Student: The target is a phasin protein from Acinetobacter: MPTQTHSNNTSKTYDAGDMVDAYSLAYEQMADTSVMLGAIANEFKRTKEYLSNVYNIPESCFNDLKRLIAISNTMIQESAEFNQAQEQKFEIEWEANKKAVSL

The starting antibody Fv, numbered sequentially along its heavy (HC) and light (LC) chains, is: VH: QVQLQQSGPRLVRPSQTLSLTCAISGDSSSTVYDSRSWIRQSPSRGLEWLGRTLRNGRWRNYYAVSVKSRITVNPDTSRNQFTLQLNSVTPEDTALYYCARGGGGVFLLNTFVYWGQGTLVTVSS VL: QSALTQPASVSGSPGQSITISCTGTSSDIGRGSDVSWYQQHPDKAPKVLLYDVSDRASGVSSRFSGSKSGNTASLTISGLQAEDQADYHCSSLTTDDLFVFGGGTKLTVL

This is the structural model for those sequences.
Amino acid sequence: MPTQTHSNNTSKTYDAGDMVDAYSLAYEQMADTSVMLGAIANEFKRTKEYLSNVYNIPESCFNDLKRLIAISNTMIQESAEFNQAQEQKFEIEWEANKKAVSL
Amino acid sequence: QVQLQQSGPRLVRPSQTLSLTCAISGDSSSTVYDSRSWIRQSPSRGLEWLGRTLRNGRWRNYYAVSVKSRITVNPDTSRNQFTLQLNSVTPEDTALYYCARGGGGVFLLNTFVYWGQGTLVTVSS
Amino acid sequence: QSALTQPASVSGSPGQSITISCTGTSSDIGRGSDVSWYQQHPDKAPKVLLYDVSDRASGVSSRFSGSKSGNTASLTISGLQAEDQADYHCSSLTTDDLFVFGGGTKLTVL
């Protein structure tokens, strides 16, 4: 049940500029995470090649880890693309609002 | 389905700048992993990678040592294309030029998965 | 950039297996897992066959396989067919994040 204690004038409304900032930060966090995932994928590839070549470990032994990396990559990529699309959408709105005010 | 379409001049005079453009279509484009390369081919040298612009978090450029002083590869994110500029060309730069792009995922980023149709560039006076 | 060494040509009869070598250094083939192989027919752009040493690209026949030992990567084509007659190129990403190509190998199907 909601509690009505409104003693201030704090607005809950966010303008286009606020939304650009929020989605820009979210995108940057996903981009940084993708750099980490890239490093993990490179180490996986090096380890797989070493174990396969030196110890004749079948490549099928690495299928589960490769799939987990691929799933993680897909999740990060989709999140980054969504956040960047939202950032661009609100950036257009923010630019339009600036033009309307200056005219 | 991803397609790469090349454009640019086929004849360039010595000492001038060779400029080629590669347009990318048919892909919603990954904004996190992206590798865009230029490769040329000649009878005397075979396939020769010239350089790339790579996004893995941030854009970074990598250039072959042989052309590093003369080359620029630029992404153009606003038009989903990328360019090659090769300065101070000589007849030895005569070759079939390809643009190429990596795959969309972390495991295909360093593979030339998509290739343009090729542009034969002749450097002659 | 270091060049990768491939034989200039190889030949085989239909149905046989052939292997094309690609030899580099510890800074490319030896340490790299980013070894790729490309097939190129006359007047066509190269087409990726294998990446990451042994992984087949989408739509590539299981007759194509790849391996690496030390500083040498190998492409093996089993059950050789007439349409396999083409140029074959290897590539690697060096420890300095530069790509290098082999000189190419012309495969003739006899």

Tutor: All structures and effects on binding here are computed predictions, not laboratory measurements.

Student: HC Ser29 grazes target Glu81, while HC Phe107 nestles against target Ala41, Phe44, Lys45, Lys66 and Ile69. What happens with Ser29 to Asn and Phe107 to Ser?

Tutor: Predicted affinity decreases, so the starting design remains the current lead. The mutant cannot be placed reliably on the target. Serine probably leaves the ring's hydrophobic patch uncovered, though either replacement could contribute.

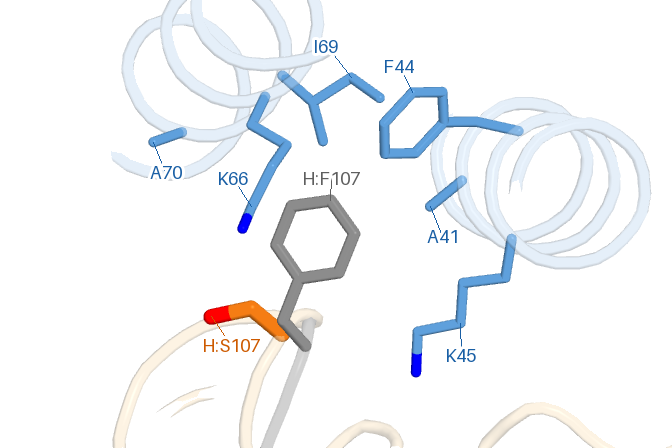
HC Phe107 to Ser, with the old side chain gray, the new one orange, and target residues including Phe44 and Ile69 blue. Each close-up shows one of several predicted models, with close polar atoms joined by dashes; the discussion ignores those that don't recur across predictions.

Student: HC Gly57 lightly brushes target Ala31, Ser34 and Val35. What about Gly57 to Ile with HC Phe107 to Asp?

Tutor: The pair is predicted to be damaging, again with no dependable binding geometry. Burying a carboxylate against target Phe44 and Ile69 is likely costly, even with lysines nearby, and isoleucine may add crowding.

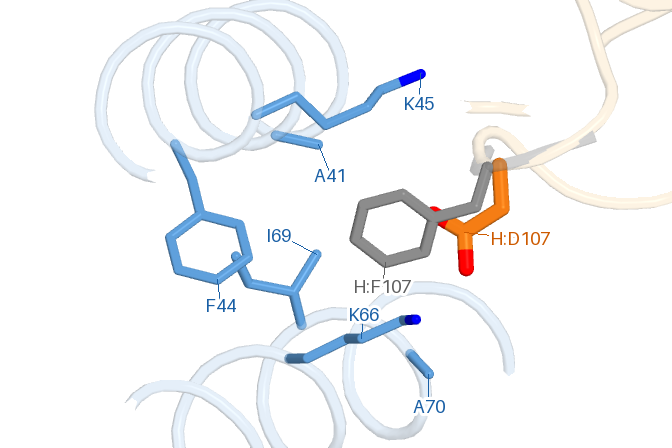
HC Phe107 to Asp beside target Ala41, Phe44 and Ile69.

Student: HC Val32 rests against target Ser34, and HC Leu109 has no stable target contact. How do Val32 to Leu and Leu109 to Arg fare?

Tutor: The modelled interaction gets much stronger, and this mutant becomes the current lead. HC Leu32 keeps target Ser34 and also reaches Tyr27, Ala31, Ile76, Gln77 and Ala80. HC Arg109 hydrogen-bonds to target Ser34 and Asn73, which HC Tyr33 releases. Elsewhere, LC Ser33 gains a hydrogen bond to target Glu49, and LC Asp55 a salt bridge to target Lys48. The longer leucine plausibly fills space between helices, but the replacements arrive together, so neither takes sole credit.

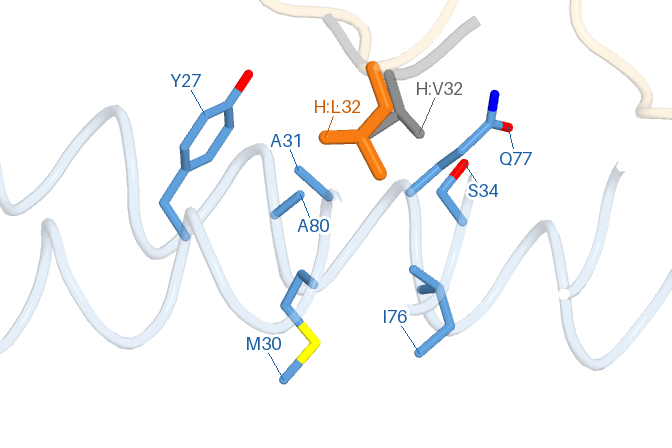
HC Val32 to Leu among target Tyr27, Ala31, Ile76 and Ala80.

Student: HC Gly104 makes a backbone hydrogen bond to target Gln77. Suppose Gly104 to Ser accompanies the reversal, HC Arg109 to Leu?

Tutor: That underperforms the current lead in silico. Neither new residue holds a target contact, and HC Tyr33 returns to target Ser34 and Asn73. The lost hydrogen bonds may matter in combination, without any being essential alone.

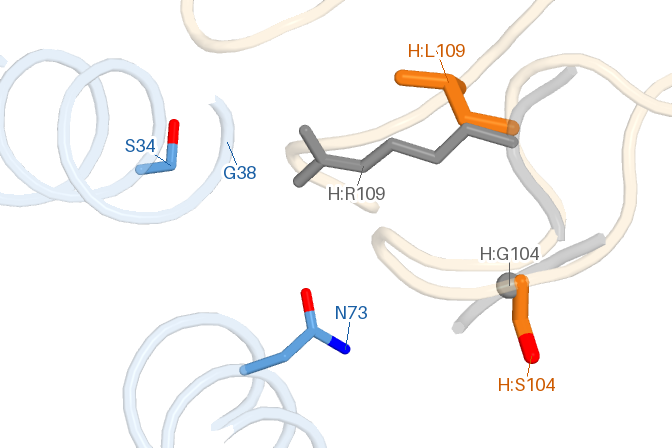
HC Arg109 to Leu and Gly104 to Ser, with target Ser34, Gly38 and Asn73.

Student: LC Ser54 hydrogen-bonds to target Glu59. LC Asp55 lies near that same negative charge but pairs with target Lys48 and Lys66. What do Ser54 to Pro and Asp55 to Pro do?

Tutor: They are predicted to be strongly deleterious. LC Pro54 leans on target Glu59, while LC Pro55 scarcely reaches target Lys66. Losing the salt bridges is a likely cost, and consecutive prolines may distort the loop.

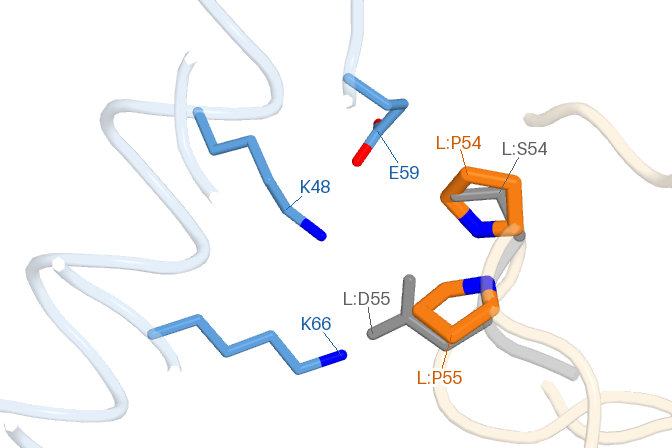
LC Ser54 to Pro and Asp55 to Pro near target Lys48, Glu59 and Lys66.

Student: LC Asp34 forms a salt bridge with target Lys45. How about Asp34 to Tyr with LC Ser54 to Arg?

Tutor: Predicted affinity decreases sharply. LC Arg54 gains a salt bridge to target Glu49 and a hydrogen bond to target Asn53, but LC Ser33 and LC Lys68 lose their bonds to that glutamate. LC Tyr34 only skims target Asn42 and Lys45. The new charge pair apparently fails to repay those it displaces or the missing aspartate.

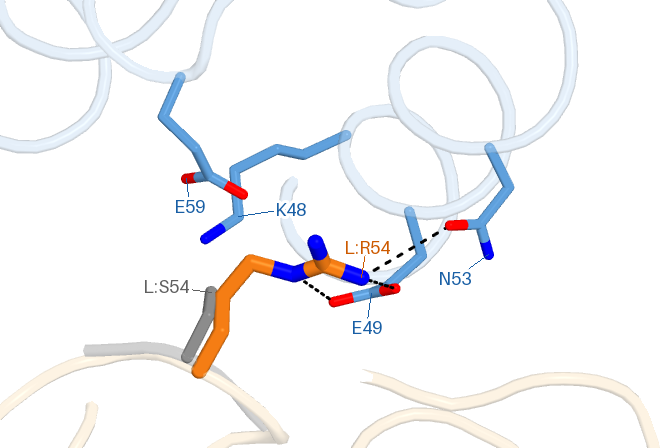
LC Ser54 to Arg with target Glu49, Asn53 and Glu59.

Student: LC Ser33 touches target Lys45 besides bonding to target Glu49. What follows from Ser33 to Thr with HC Arg109 to Ile?

Tutor: This is predicted to be neutral, and the current lead stays. HC Ile109 has no lasting target contact, and LC Thr33 hardly meets target Glu49. HC Tyr33 regains target Ser34, perhaps compensating, so the arginine's bonds seem dispensable here.

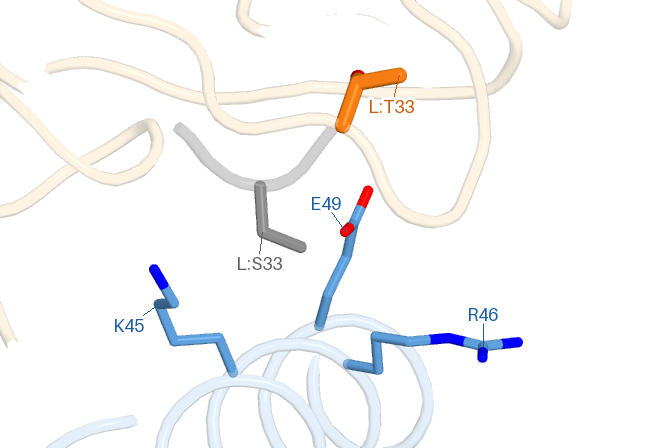
LC Ser33 to Thr beside target Lys45, Arg46 and Glu49.

Student: And HC Phe107 to Trp, at the patch around target Phe44, together with HC Arg109 to Asn?

Tutor: The modelled interaction gets much weaker, and no trustworthy pose emerges. Tryptophan may be too bulky for a site that accommodates phenylalanine, although the asparagine could share the blame.

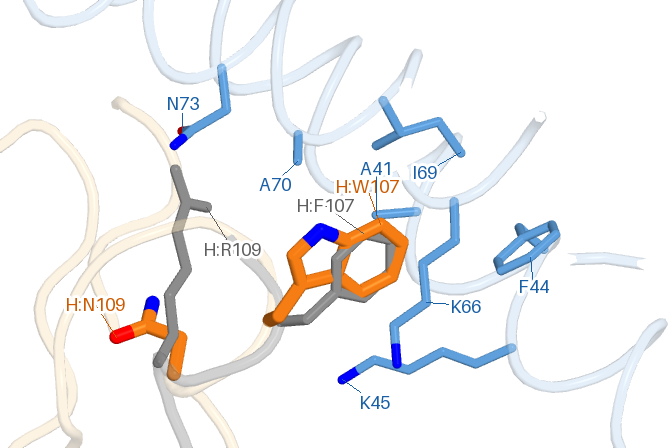
HC Phe107 to Trp and Arg109 to Asn, with target Phe44, Ile69 and Asn73.

Student: HC Arg55 hydrogen-bonds to target Tyr27. What if Arg55 to Glu joins LC Asp34 to Tyr?

Tutor: The mutant underperforms in silico. HC Glu55 retains only a glancing contact with target Tyr27, and LC Tyr34 trades the salt bridge with target Lys45 for a hydrogen bond to target Asn42. Both mutants carrying this tyrosine fall behind, suggesting that the acid is preferable, though neither isolates it.

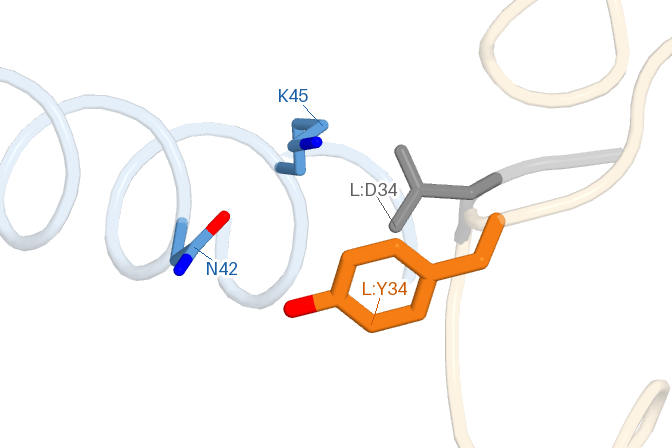
LC Asp34 to Tyr near target Asn42 and Lys45.

Student: LC Asp52 lies against target Lys45 and forms a salt bridge with it. What comes of Asp52 to Tyr with HC Arg109 to Gln?

Tutor: Together they are predicted to be severely damaging. The pose is too uncertain to read contacts from, but a large neutral ring is plausibly a poor substitute for a compact acid beside lysine.

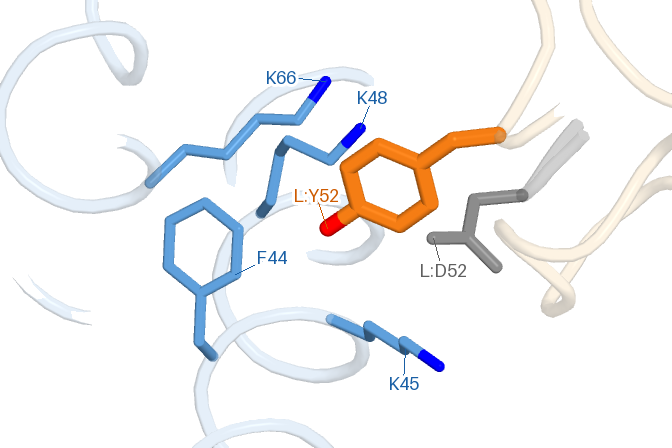
LC Asp52 to Tyr among target Phe44, Lys45, Lys48 and Lys66.

Student: HC Ser30 has no persistent target contact in the current lead. How does Ser30 to Lys do alongside LC Ser33 to Thr?

Tutor: Predicted affinity is about unchanged, so neither is kept. HC Lys30 settles against target Glu81 and Gln84, while LC Thr33 loses touch with the target. Backbone hydrogen bonds appear from HC Leu32 to target Gln77 and LC Gly32 to target Glu49. Gains and losses may cancel, or all may be small.

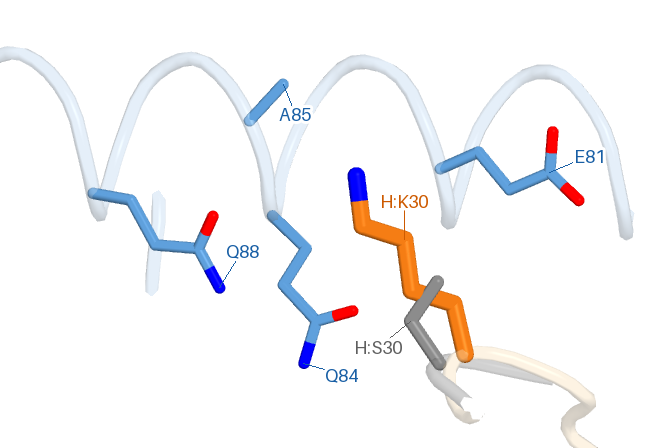
HC Ser30 to Lys beside target Glu81 and Gln84.

Student: What about LC Asp52 to Gln and LC Asp55 to Tyr, where the acids face target Lys45, Lys48 and Lys66?

Tutor: This mutant underperforms by a wide margin in silico and has no reliable placement. Glutamine can still hydrogen-bond, but both replacements remove negative charge, which this lysine cluster probably favors.

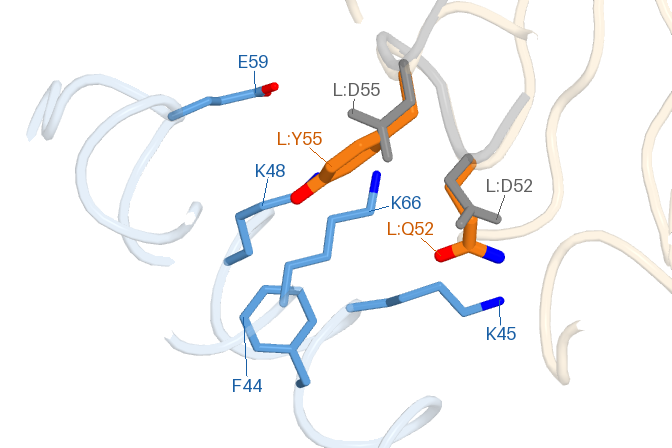
LC Asp52 to Gln and Asp55 to Tyr, overlaid on the current lead's pose near target Lys45, Lys48 and Lys66.

Student: How does HC Gly104 to Ser, by target Gln77, combine with LC Ser54 to Tyr, by target Glu59?

Tutor: The combination is predicted to be tolerated, with no clear gain, and is not carried forward. HC Ser104 keeps the backbone bond to target Gln77 this time. LC Tyr54 merely brushes target Lys48 and Glu59, suggesting that the original serine's hydrogen bond matters little.

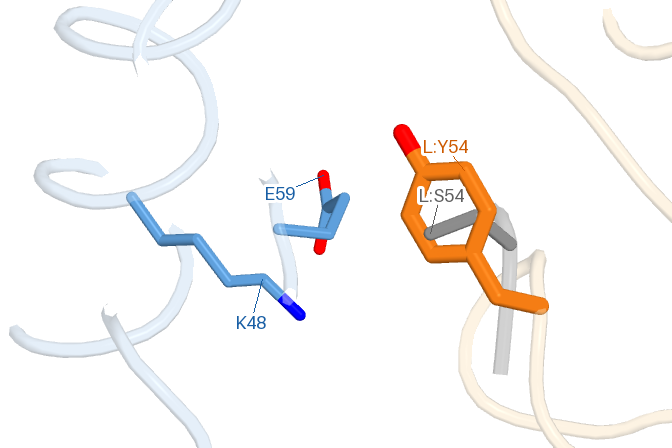
LC Ser54 to Tyr with target Lys48 and Glu59.

Student: HC Arg60 makes no consistent target contact. What about Arg60 to Ser with LC Ser33 to Gly, beside target Lys45 and Glu49?

Tutor: Predicted affinity decreases greatly. Neither new residue engages the target. HC Arg109 shifts from target Ser34 and Asn73 to Asn42, and LC Asp52 loses its salt bridge. Local contacts do not explain the drop, since threonine at LC position 33 also sheds them. An indirect change in loop shape is possible.

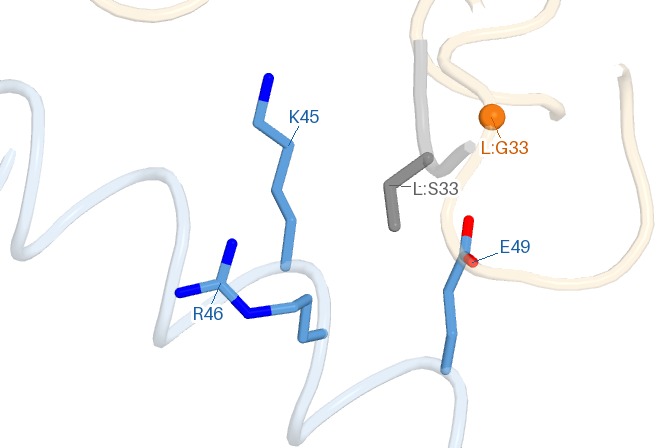
LC Ser33 to Gly near target Lys45, Arg46 and Glu49.

Student: HC Gly102, like HC Ser30, lacks a stable target contact. What happens with Ser30 to Arg and Gly102 to Asn?

Tutor: The pair is predicted to be beneficial, and the mutant becomes the current lead. HC Arg30 lies along target Glu81 and Gln84, and both it and HC Leu32 gain backbone hydrogen bonds to target Gln77. HC Arg109 adds a bond to the backbone of target Ser34. The long, positive HC Arg30 may suit this polar, acidic patch, though lysine reaches it without net benefit. HC Asn102 finds no target partner but could help by shaping its loop.

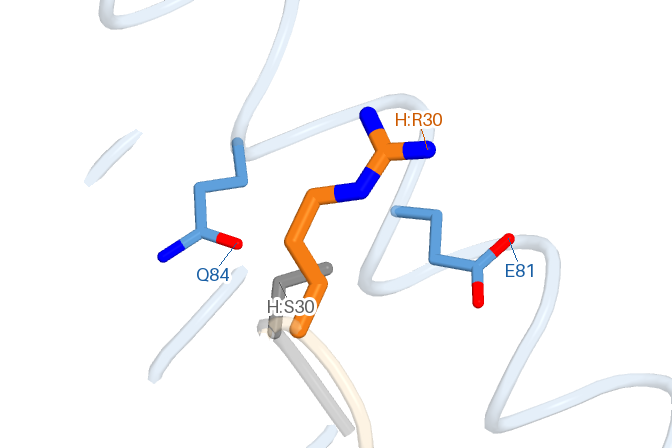
HC Ser30 to Arg beside target Glu81 and Gln84.

Student: Which design is best overall?

Tutor: The one carrying HC Ser30 to Arg, Val32 to Leu, Gly102 to Asn and Leu109 to Arg. It far outperforms the start in silico, with moderate confidence in its modelled interface. Its sequence is: VH: QVQLQQSGPRLVRPSQTLSLTCAISGDSSRTLYDSRSWIRQSPSRGLEWLGRTLRNGRWRNYYAVSVKSRITVNPDTSRNQFTLQLNSVTPEDTALYYCARNGGGVFLRNTFVYWGQGTLVTVSS VL: QSALTQPASVSGSPGQSITISCTGTSSDIGRGSDVSWYQQHPDKAPKVLLYDVSDRASGVSSRFSGSKSGNTASLTISGLQAEDQADYHCSSLTTDDLFVFGGGTKLTVL

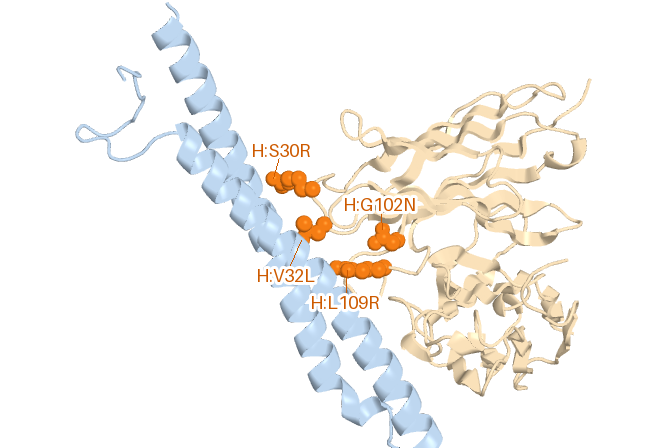
The whole final complex, with the target pale blue, the binder pale orange, and side chains that differ from the start as orange spheres.

Student: So what does this target want from a binder?

Tutor: The predictions favor well-fitted hydrophobic side chains: HC Leu32 between target Tyr27 and Ile76, and HC Phe107 against target Phe44 and Ile69, with HC Val106 alongside. They also favor acids at LC positions 34, 52 and 55, facing target Lys45 and Lys66. Arginines at HC positions 30, 55 and 109 reach polar target residues, although isoleucine at 109 is tolerated in one pairing.

Because every mutant pairs replacements, individual preferences remain inferences. With that caution, the predictions argue against small polar, acidic or bulkier residues at HC 107, prolines at LC 54 and 55, and glycine at LC 33 combined with serine at HC 60. Most consistently, they disfavor removing the LC acids that meet the target's lysines.